# A nanobody against zebrafish Lrrc39

The target is leucine-rich repeat-containing protein 39 (Lrrc39) of Danio rerio, and the binder is a nanobody.

Target sequence: MTGVTVCCGTVNSIKALWETRIKKTKDDLKKEKEQKDRRAVGRLTGAWEDRIILAKLKEKIVTEEGRVILRIEKEEWKTLPPALVQLSQIQEWQLHRIGLQRIPRFISSFQSLIVLDLSRNSVTEIPKEIGKLTRLRELLLSYNRVSYVPEELGCCENLEKLELAMNRDLDELPTQLSNLKKLSHLDLSMNQFTTIPDCVVNLPSLEWLDMGSNILETLPDNIHRMEKLHTLWLPRNELEYLPDNISRMKSLDTLVLSKNKLRDIPPLMEGMSNLRFVNFRDNPLTYDVTLPDLNEDVEEEENDREMFGREFMNFYIQEARKRGSQNFTSVLNVMLEGVSETA

Starting nanobody: EVQVVESGGGLVQPGGSLRLSCAASGFTFSSGSYAMVWYRQAPGNQHERVAIITSKGSTNYKDSVKGRFTISRDNAKNTGYLQMNSLKSEDTAVYYCAARYWSEYGWRPEYDYWGQGTQVTVSS

This is the structural model for those sequences.
């Protein structure tokens, strides 16, 4: 303030100095206002973009049979915007072929979710926040890139249906999955499982299991603990034998074992009275067995064809007993002759 | 040219060790969903699976080799390995490696790349 000295100059020189200061101050204030205005416009533009996105999402909501459903199909949404949280009362997500890469962590805000169907996307990870969805009944993630299932999925106590087919790097499950007391339907087909995980065997309510097109070589000896299992799909694996305890699976109605490496059929399977459909096609069974030709006077019903595998199974077991009994009798006779000679 | 090639076989005394290698060329294990599988075939016997390591590194072994054999893979070297310890005469066989591929449609036998085999002989 004391740095401006008015020399013995003219009035014009002093006037010019003050005019310069006034202009500078005016310019500074203008710059501050313009900066403030740009910040305000930016904040309004962001809120406006959120409203536009939310409006687009609201157009994707349908109501069917009293359920509020978010339905998007064949439209690119690699990520889901956070604004979606404002629609947290949605009960179903049906998001197919949208290229979704991640399940958002804000999924935990959707406490009303009953069905989460993200089939045929590019999801790589199930977030631990999935465990907050205690009303969830169906989680459908078939045809994705999930390689890891978090232990927190075991907290989804109402889960009844889990589909993880064609997640081509998936090869294990967390032990906590056995906590899913209501899980009745499990699809793990087309993955890299080398065995049926213990947590799957320990699922108390499981009724339907597909592990086809994996790399199973054996089944667990305790498979009979699956007391409610009525349908077991195991085609296109590398199974070499079945454990004897498979005959103790009293609820088993349907057993598909086509395209494996089975050499024999456990004889006790003949007593599986609930087994209605069984398929052993394309296995290198030890004995070459052909069912007797049907009498041309006997009409063949489609339902009889559905039972073809069971008729084949029983015939094979009986023929194996005959051929094994003949071999055993021959060996026993040689053994008895040898004992008699040494005695 | 797309192939896998085994190496490291040979003659060894009972109780000895060998390390088999399975080198891939024409494709990379990290570029897709590949499992590495070792099979063996002894004279007069059928082809049997010995060990498998999945694309994520999970392993499974035939009961007769558990605790003695270890399968591994090194994606940076595009090579799988089978470490065979405490070898027995029953382990004498030709050992084959295969790279098993999962596409968007799953696995099919025609997706596998098989090696030509390497002989392992366990004898006094």
């Amino acid at each position: 303030m004391t740095g401006v000295t008015v020399c013995c100059g003219t009035v014009n020189s002093i006037k010019a100095l003050w005019e310069t200061r006034i202009k500078k101050t005016k310019d500074d204030l203008k710059k501050e206002k313009e900066q403030k205005d740009r910040r305000a416009v930016g904040r309004l533009t962001g809120a406006w973009e959120d409203r536009i996105i939310l409006a687009k999402l609201k157009e994707k909501i349908v109501t069917e049979e009293g359920r509020v459903i978010l339905r998007i199909e064949k439209e690119e949404w690699k990520t889901l915007p956070p604004a979606l949280v404002q629609l947290s009362q949605i009960q179903e997500w049906q998001l197919h072929r949208i290229g979704l890469q991640r399940i958002p962590r804000f999924i935990s805000s959707f406490q009303s979710l009953i069905v989460l169907d993200l089939s045929r996307n590019s999801v790589t990870e199930i977030p631990k926040e999935i465990g907050k969805l205690t009303r969830l009944r169906e989680l459908l993630l078939s045809y994705n890139r999930v390689s890891y299932v978090p232990e927190e999925l075991g907290c989804c106590e109402n889960l009844e249906k889990l589909e993880l087919a064609m997640n081509r790097d998936l090869d294990e499950l967390p032990t906590q999955l056995s906590n899913l007391k209501k899980l009745s339907h499990l699809d793990l087909s087309m993955n890299q499982f080398t065995t049926i995980p213990d947590c799957v065997v320990n699922l108390p309510s499981l009724e339907w299991l597909d592990m086809g097109s994996n790399i199973l070589e054996t089944l667990p000896d305790n498979i009979h603990r699956m007391e409610k299992l009525h349908t077991l799909w195991l085609p296109r694996n590398e199974l070499e034998y079945l454990p004897d305890n498979i005959s103790r699976m009293k609820s088993l109605d349907t057993l598909v074992l086509s395209k494996n490496k089975l050499r024999d059929i456990p004889p006790l399977m003949e007593g599986m009275s609930n087994l209605r459909f069984v398929n052993f096609r394309d296995n290198p069974l030890t004995y070459d067995v052909t069912l007797p030709d049907l009498n041309e006077d006997v009409e063949e019903e489609e339902n009889d064809r559905e039972m073809f595998g069971r008729e084949f199974m029983n015939f094979y077991i009986q023929e194996a007993r005959k051929r094994g009994s003949q071999n055993f009798t021959s060996v026993l006779n040689v053994m008895l002759e040898g004992v008699s000679e040494t005695a | 040219e797309v192939q896998v090639v085994e190496s490291g076989g040979g003659l060894v005394q009972p109780g000895g060790s060998l390390r088999l290698s399975c080198a891939a060329s024409g494709f990379t294990f990290s570029s897709g969903s590949y499992a590495m599988v070792w099979y063996r075939q002894a004279p007069g016997n059928q082809h049997e699976r010995v060990a498998i390591i999945t694309s994520k590194g999970s392993t499974n072994y035939k009961d007769s080799v558990k605790g003695r054999f270890t399968i591994s893979r090194d994606n940076a070297k595009n090579t799988g390995y089978l470490q065979m310890n405490s070898l027995k005469s029953e382990d004498t066989a030709v050992y084959y490696c295969a790279a098993r591929y999962w596409s968007e449609y799953g696995w099919r036998p025609e997706y596998d790349y098989w090696g030509q085999g390497t002989q392992v002989t366990v004898s006094s």

Residues are numbered sequentially along each chain, not by an antibody scheme. The site lies in target loops. The nanobody's CDR2 faces the target's acidic Asp169, Asp171 and Glu172, its framework reaches the target's Glu217, Glu238 and Glu240, and its CDR3 lies against the target's Arg168, Gln192 and Ile215. All structures and outcomes here are computed rather than measured, and real binding may differ.

1. The first design makes S55Y in CDR2, where the serine hydrogen-bonds to the target's Asp169 and Gln192. The bottom line on S55Y is no predicted change in binding. Tyrosine gives up the side-chain hydrogen bonds but rests against Asp169 and keeps the backbone bond to Gln192, so new packing may offset the polar loss. The starting nanobody remains the current lead.

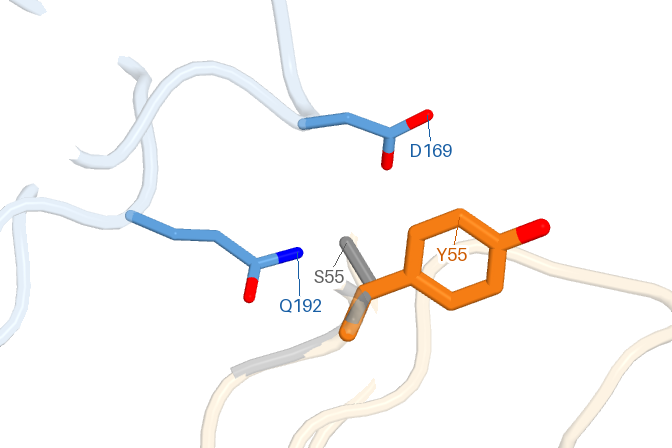
S55Y is shown with the old side chain in gray, the new one in orange, and target residues Asp169 and Gln192 in blue. Each close-up shows one of several predicted models, with close polar atoms joined by dashes; the description keeps to bonds found in a majority of the models.

2. W102Q replaces a CDR3 tryptophan that lies against the target's Arg168, Asn191, Gln192 and Ile215 and hydrogen-bonds to the Asn191 backbone. W102Q is expected to weaken binding slightly. Glutamine keeps that bond, adds another to the target's Ser213 backbone and touches its Met190, but loses the ring's packing. The new contacts probably repay only part of what the broad aromatic surface supplies. Tryptophan stays.

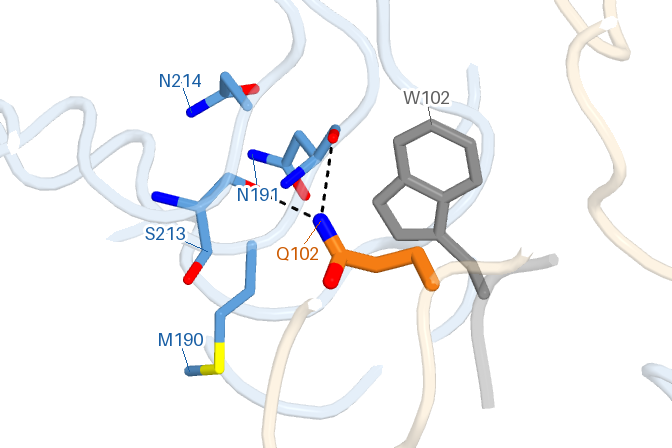
W102Q is shown near target Met190, Asn191, Ser213 and Asn214, with the old binder laid onto the new pose.

3. V37M lengthens a CDR1 side chain that has no lasting contact with the target. With V37M, the binder is expected to bind slightly more tightly. Methionine makes no steady contact either, and the salt bridge from binder Arg49 to target Glu217 disappears, so the contacts do not explain the gain. This design becomes the current lead.

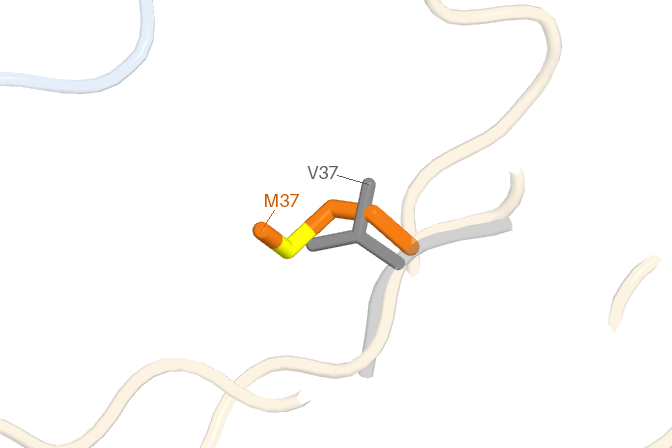
V37M is shown, with no target residue close enough to draw.

4. S58N alters a CDR2 serine that hydrogen-bonds to the target's Asp171. In the event of S58N, predicted affinity stays about level. The longer amide packs against Asp171 and hydrogen-bonds to it and to neighboring Glu172, while binder Thr54 loses its packing against target Gln192. Added hydrogen bonds may bring little here because they replace bonds to water. The mutation is set aside.

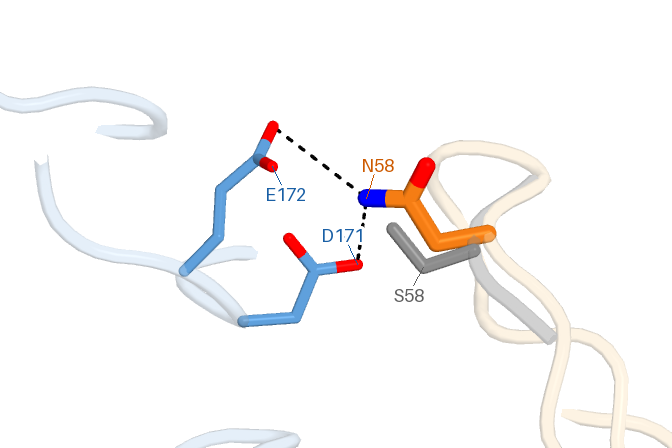
S58N is shown beside target Asp171 and Glu172.

5. K62R exchanges a framework lysine that forms salt bridges with the target's Glu217 and Glu240. Following K62R, modelled binding is essentially unaltered. Arginine pairs with the same glutamates, and binder Arg49 regains its bridge to Glu217. The position appears indifferent to which side chain carries the positive charge, and lysine stays.

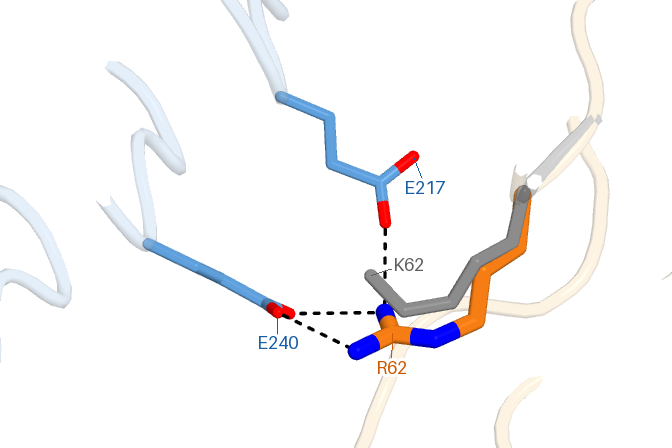
K62R is shown with target Glu217 and Glu240.

6. K56Y replaces a CDR2 lysine that lies along the target's Ser147, Asp169 and Asp171, hydrogen-bonding to the Ser147 backbone and forming a salt bridge with Asp171. The bottom line on K56Y is far poorer predicted binding. Tyrosine retains only the packing against Ser147. The likely cause is that a rigid, neutral ring cannot stand in for a flexible cation among these carboxylates. The current lead is unchanged.

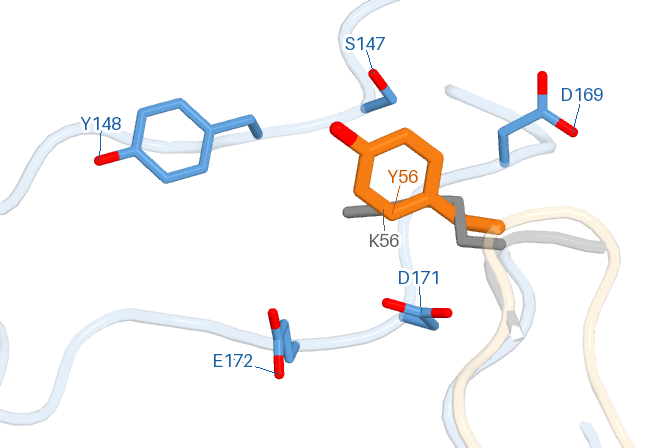
K56Y is shown with target Ser147, Tyr148, Asp169, Asp171 and Glu172.

7. This design combines M37A in CDR1 with E110D in CDR3, shortening residues that have no stable target contact. The pair is expected to leave binding about as it is. Neither new side chain engages the target. Elsewhere, binder Trp102 gains packing against target Asn191, while binder Arg49 and Ile52 lose theirs against target Glu217 and Thr194, respectively. These shifts may cancel, and the design is not adopted.

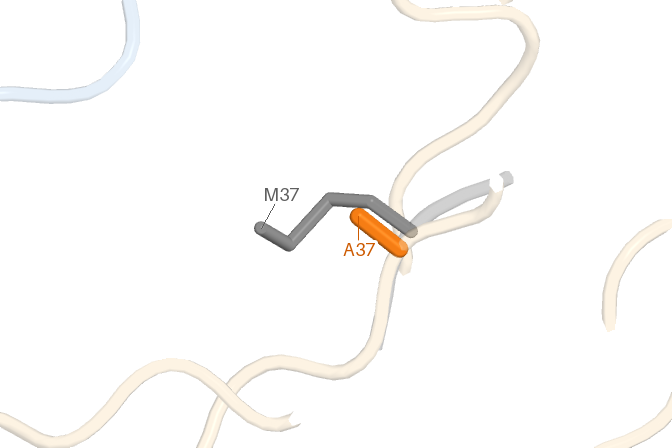
M37A is shown, with no target residue near enough to include.

8. M37A is now paired with R100K in CDR3. The methionine has no steady partner on the target, whereas the arginine forms a salt bridge with target Glu238. With M37A and R100K, the binder is expected to bind more tightly. Lysine preserves the bridge, binder Trp107 settles against target Ile215 and Glu238, and binder Trp102 gains packing against target Asn191. Smaller side chains may leave room for CDR3 to close in. The contrast with design 7 suggests a role for R100K, but neither mutation is tested alone. Both enter the current lead.

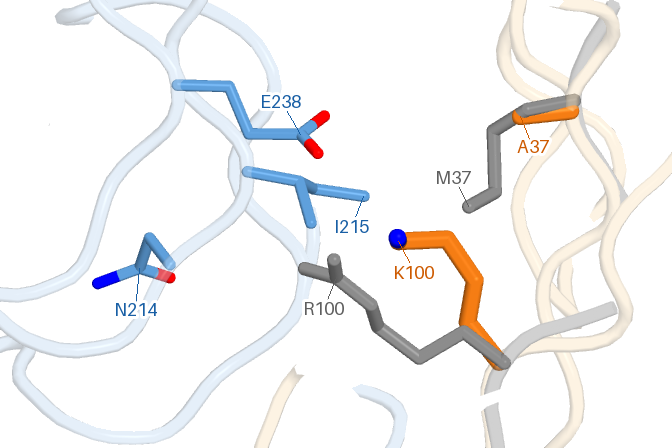
R100K and M37A are shown with target Asn214, Ile215 and Glu238.

9. K56R, S58N and E110S come together. The binder's Lys56 engages target Ser147, Asp169 and Asp171, its Ser58 hydrogen-bonds to Asp171, and its Glu110 only grazes target Arg236. With these mutations in place, predicted affinity decreases. Arginine adds a salt bridge to target Glu172 and asparagine adds packing against Asp171, but the new serine has no steady contact, and binder Trp107 loses its hold on target Ile215 and Glu238. The CDR3 loss may outweigh the CDR2 additions. The current lead stands.

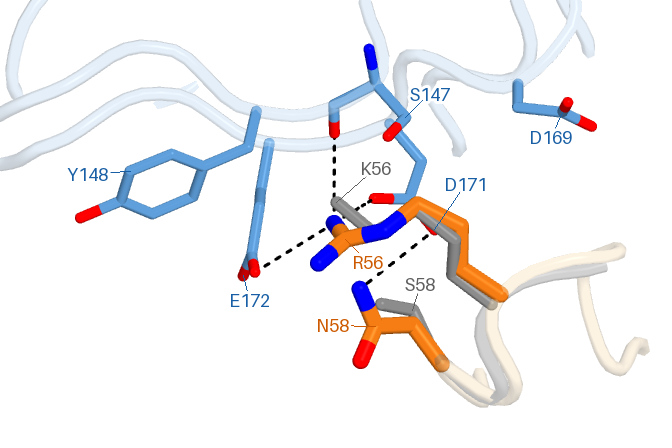
K56R and S58N are shown with target Ser147, Tyr148, Asp169, Asp171 and Glu172.

10. K56R and S58N, at the same positions facing target Asp171, are joined by Y111L, which replaces a CDR3 tyrosine lacking stable target contact. Following these mutations, computed binding is slightly enhanced. The CDR2 contacts match those of design 9 and leucine stays off the target, but binder Trp107 now keeps its packing. The difference between the designs therefore lies in keeping Glu110, introducing Leu111, or both, perhaps through the shape of CDR3. All three mutations pass into the current lead.

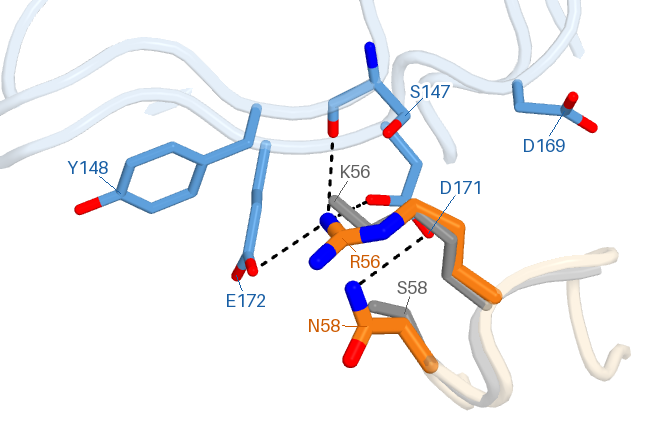
K56R and S58N are shown near target Ser147, Tyr148, Asp169, Asp171 and Glu172.

11. L111V shortens the new leucine, which has no lasting target contact. The bottom line on L111V is slightly poorer predicted binding. Valine also stays off the target, so the contacts offer no explanation, although branching next to the backbone might suit the loop less well. Leucine is kept.

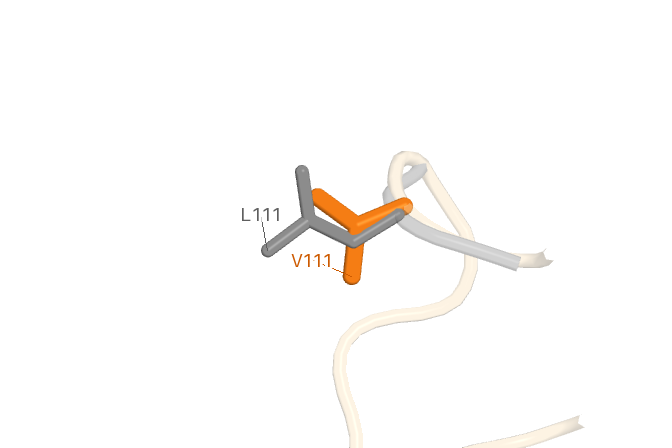
L111V is shown, with no target residue within drawing range.

12. R56K, K62R and L111F are combined. The binder's Arg56 engages target Ser147, Asp169, Asp171 and Glu172, its Lys62 bridges to target Glu217 and Glu240, and its Leu111 has no steady partner. The combination is expected to leave binding much as it is. The exchanged cations keep the same contacts, and phenylalanine adds none. Lysine and arginine seem interchangeable at these positions, though offsetting effects cannot be excluded. The current lead is retained.

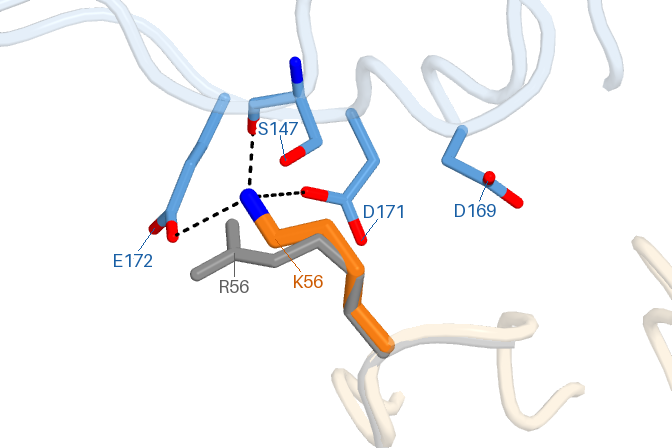
R56K is shown with target Ser147, Asp169, Asp171 and Glu172, the old binder superimposed on the new pose.

13. L111M changes only the CDR3 leucine, which lies off the target. With L111M, the binder is expected to bind about as tightly. Methionine makes no stable contact, and small polar shifts occur elsewhere, with binder Arg56 trading its bridge to target Glu172 for a hydrogen bond to target Ser147. A flexible hydrophobic residue apparently serves as well as leucine, which stays.

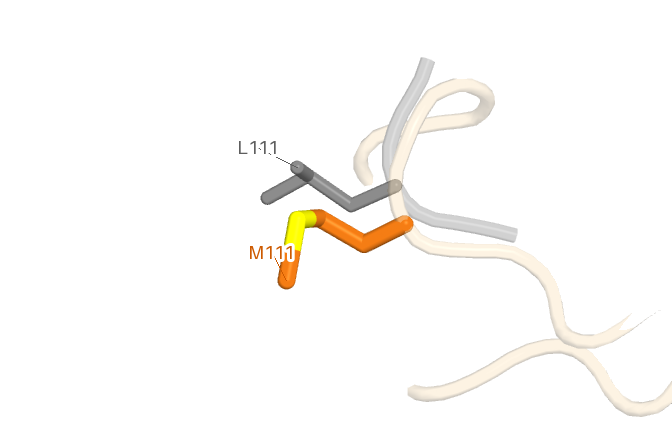
L111M is shown, with no target residue close enough to appear.

14. R56K and K62R are made without a third mutation. The arginine being replaced bridges to target Asp171 and Glu172, and the lysine to target Glu217 and Glu240. In the event of this double exchange, predicted affinity stays put. Those salt bridges survive, although the new lysine lacks the packing against target Asp169. Charge again seems to matter more than side-chain shape, and the current lead is unchanged.

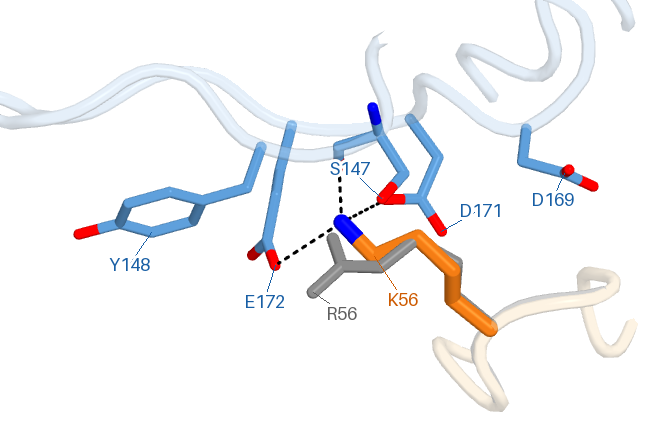
R56K is shown with target Ser147, Tyr148, Asp169, Asp171 and Glu172.

15. Y105T removes a CDR3 ring that only brushes the target's Met166 and Met190. Following Y105T, modelled binding is essentially unaltered. Threonine touches the same methionines just as lightly, suggesting that the ring contributes little. The mutation is not carried forward.

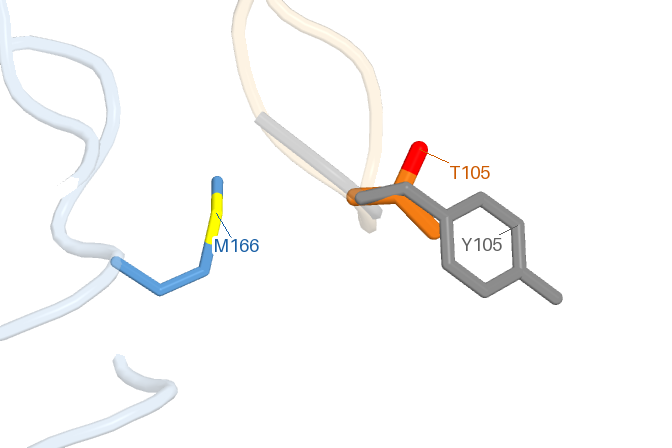
Y105T is shown beside target Met166.

The best design overall is design 10, which differs from the start by V37A, K56R, S58N, R100K and Y111L. It is predicted to bind far better than the starting nanobody, and its interface is modelled with confidence.

Final nanobody: EVQVVESGGGLVQPGGSLRLSCAASGFTFSSGSYAMAWYRQAPGNQHERVAIITSRGNTNYKDSVKGRFTISRDNAKNTGYLQMNSLKSEDTAVYYCAAKYWSEYGWRPELDYWGQGTQVTVSS

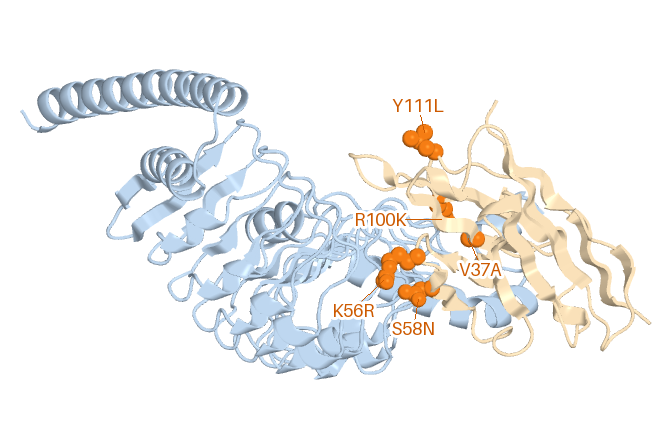
The whole final complex is shown with the target in pale blue, the binder in pale orange, and side chains that differ from the start as orange spheres.

The predictions favor a binder that meets this target's carboxylates with long, positively charged side chains. Lysine or arginine serves at binder position 56, facing target Asp171 and Glu172, and at position 62, facing target Glu217 and Glu240. At position 100, opposite target Glu238, lysine is favored in combination with alanine at 37. The binder's polar residues at 54, 55 and 58 supply hydrogen bonds around target Asp169, Asp171 and Gln192, with some latitude at 55 and 58.

The predictions also favor aromatic packing around target Ile215, supplied by binder Trp102 and Trp107, although the latter's role is inferred without mutating it. Binder position 105 needs no ring, and 111 accepts leucine or methionine, and probably phenylalanine. The chief thing to avoid is a neutral aromatic residue in place of the cation at 56. Glutamine at 102 and valine at 111 carry slight predicted costs. An acidic residue at 110 seems worth keeping, since the final design pairs it with target Arg236 and the combination that removes it also loses the Trp107 packing.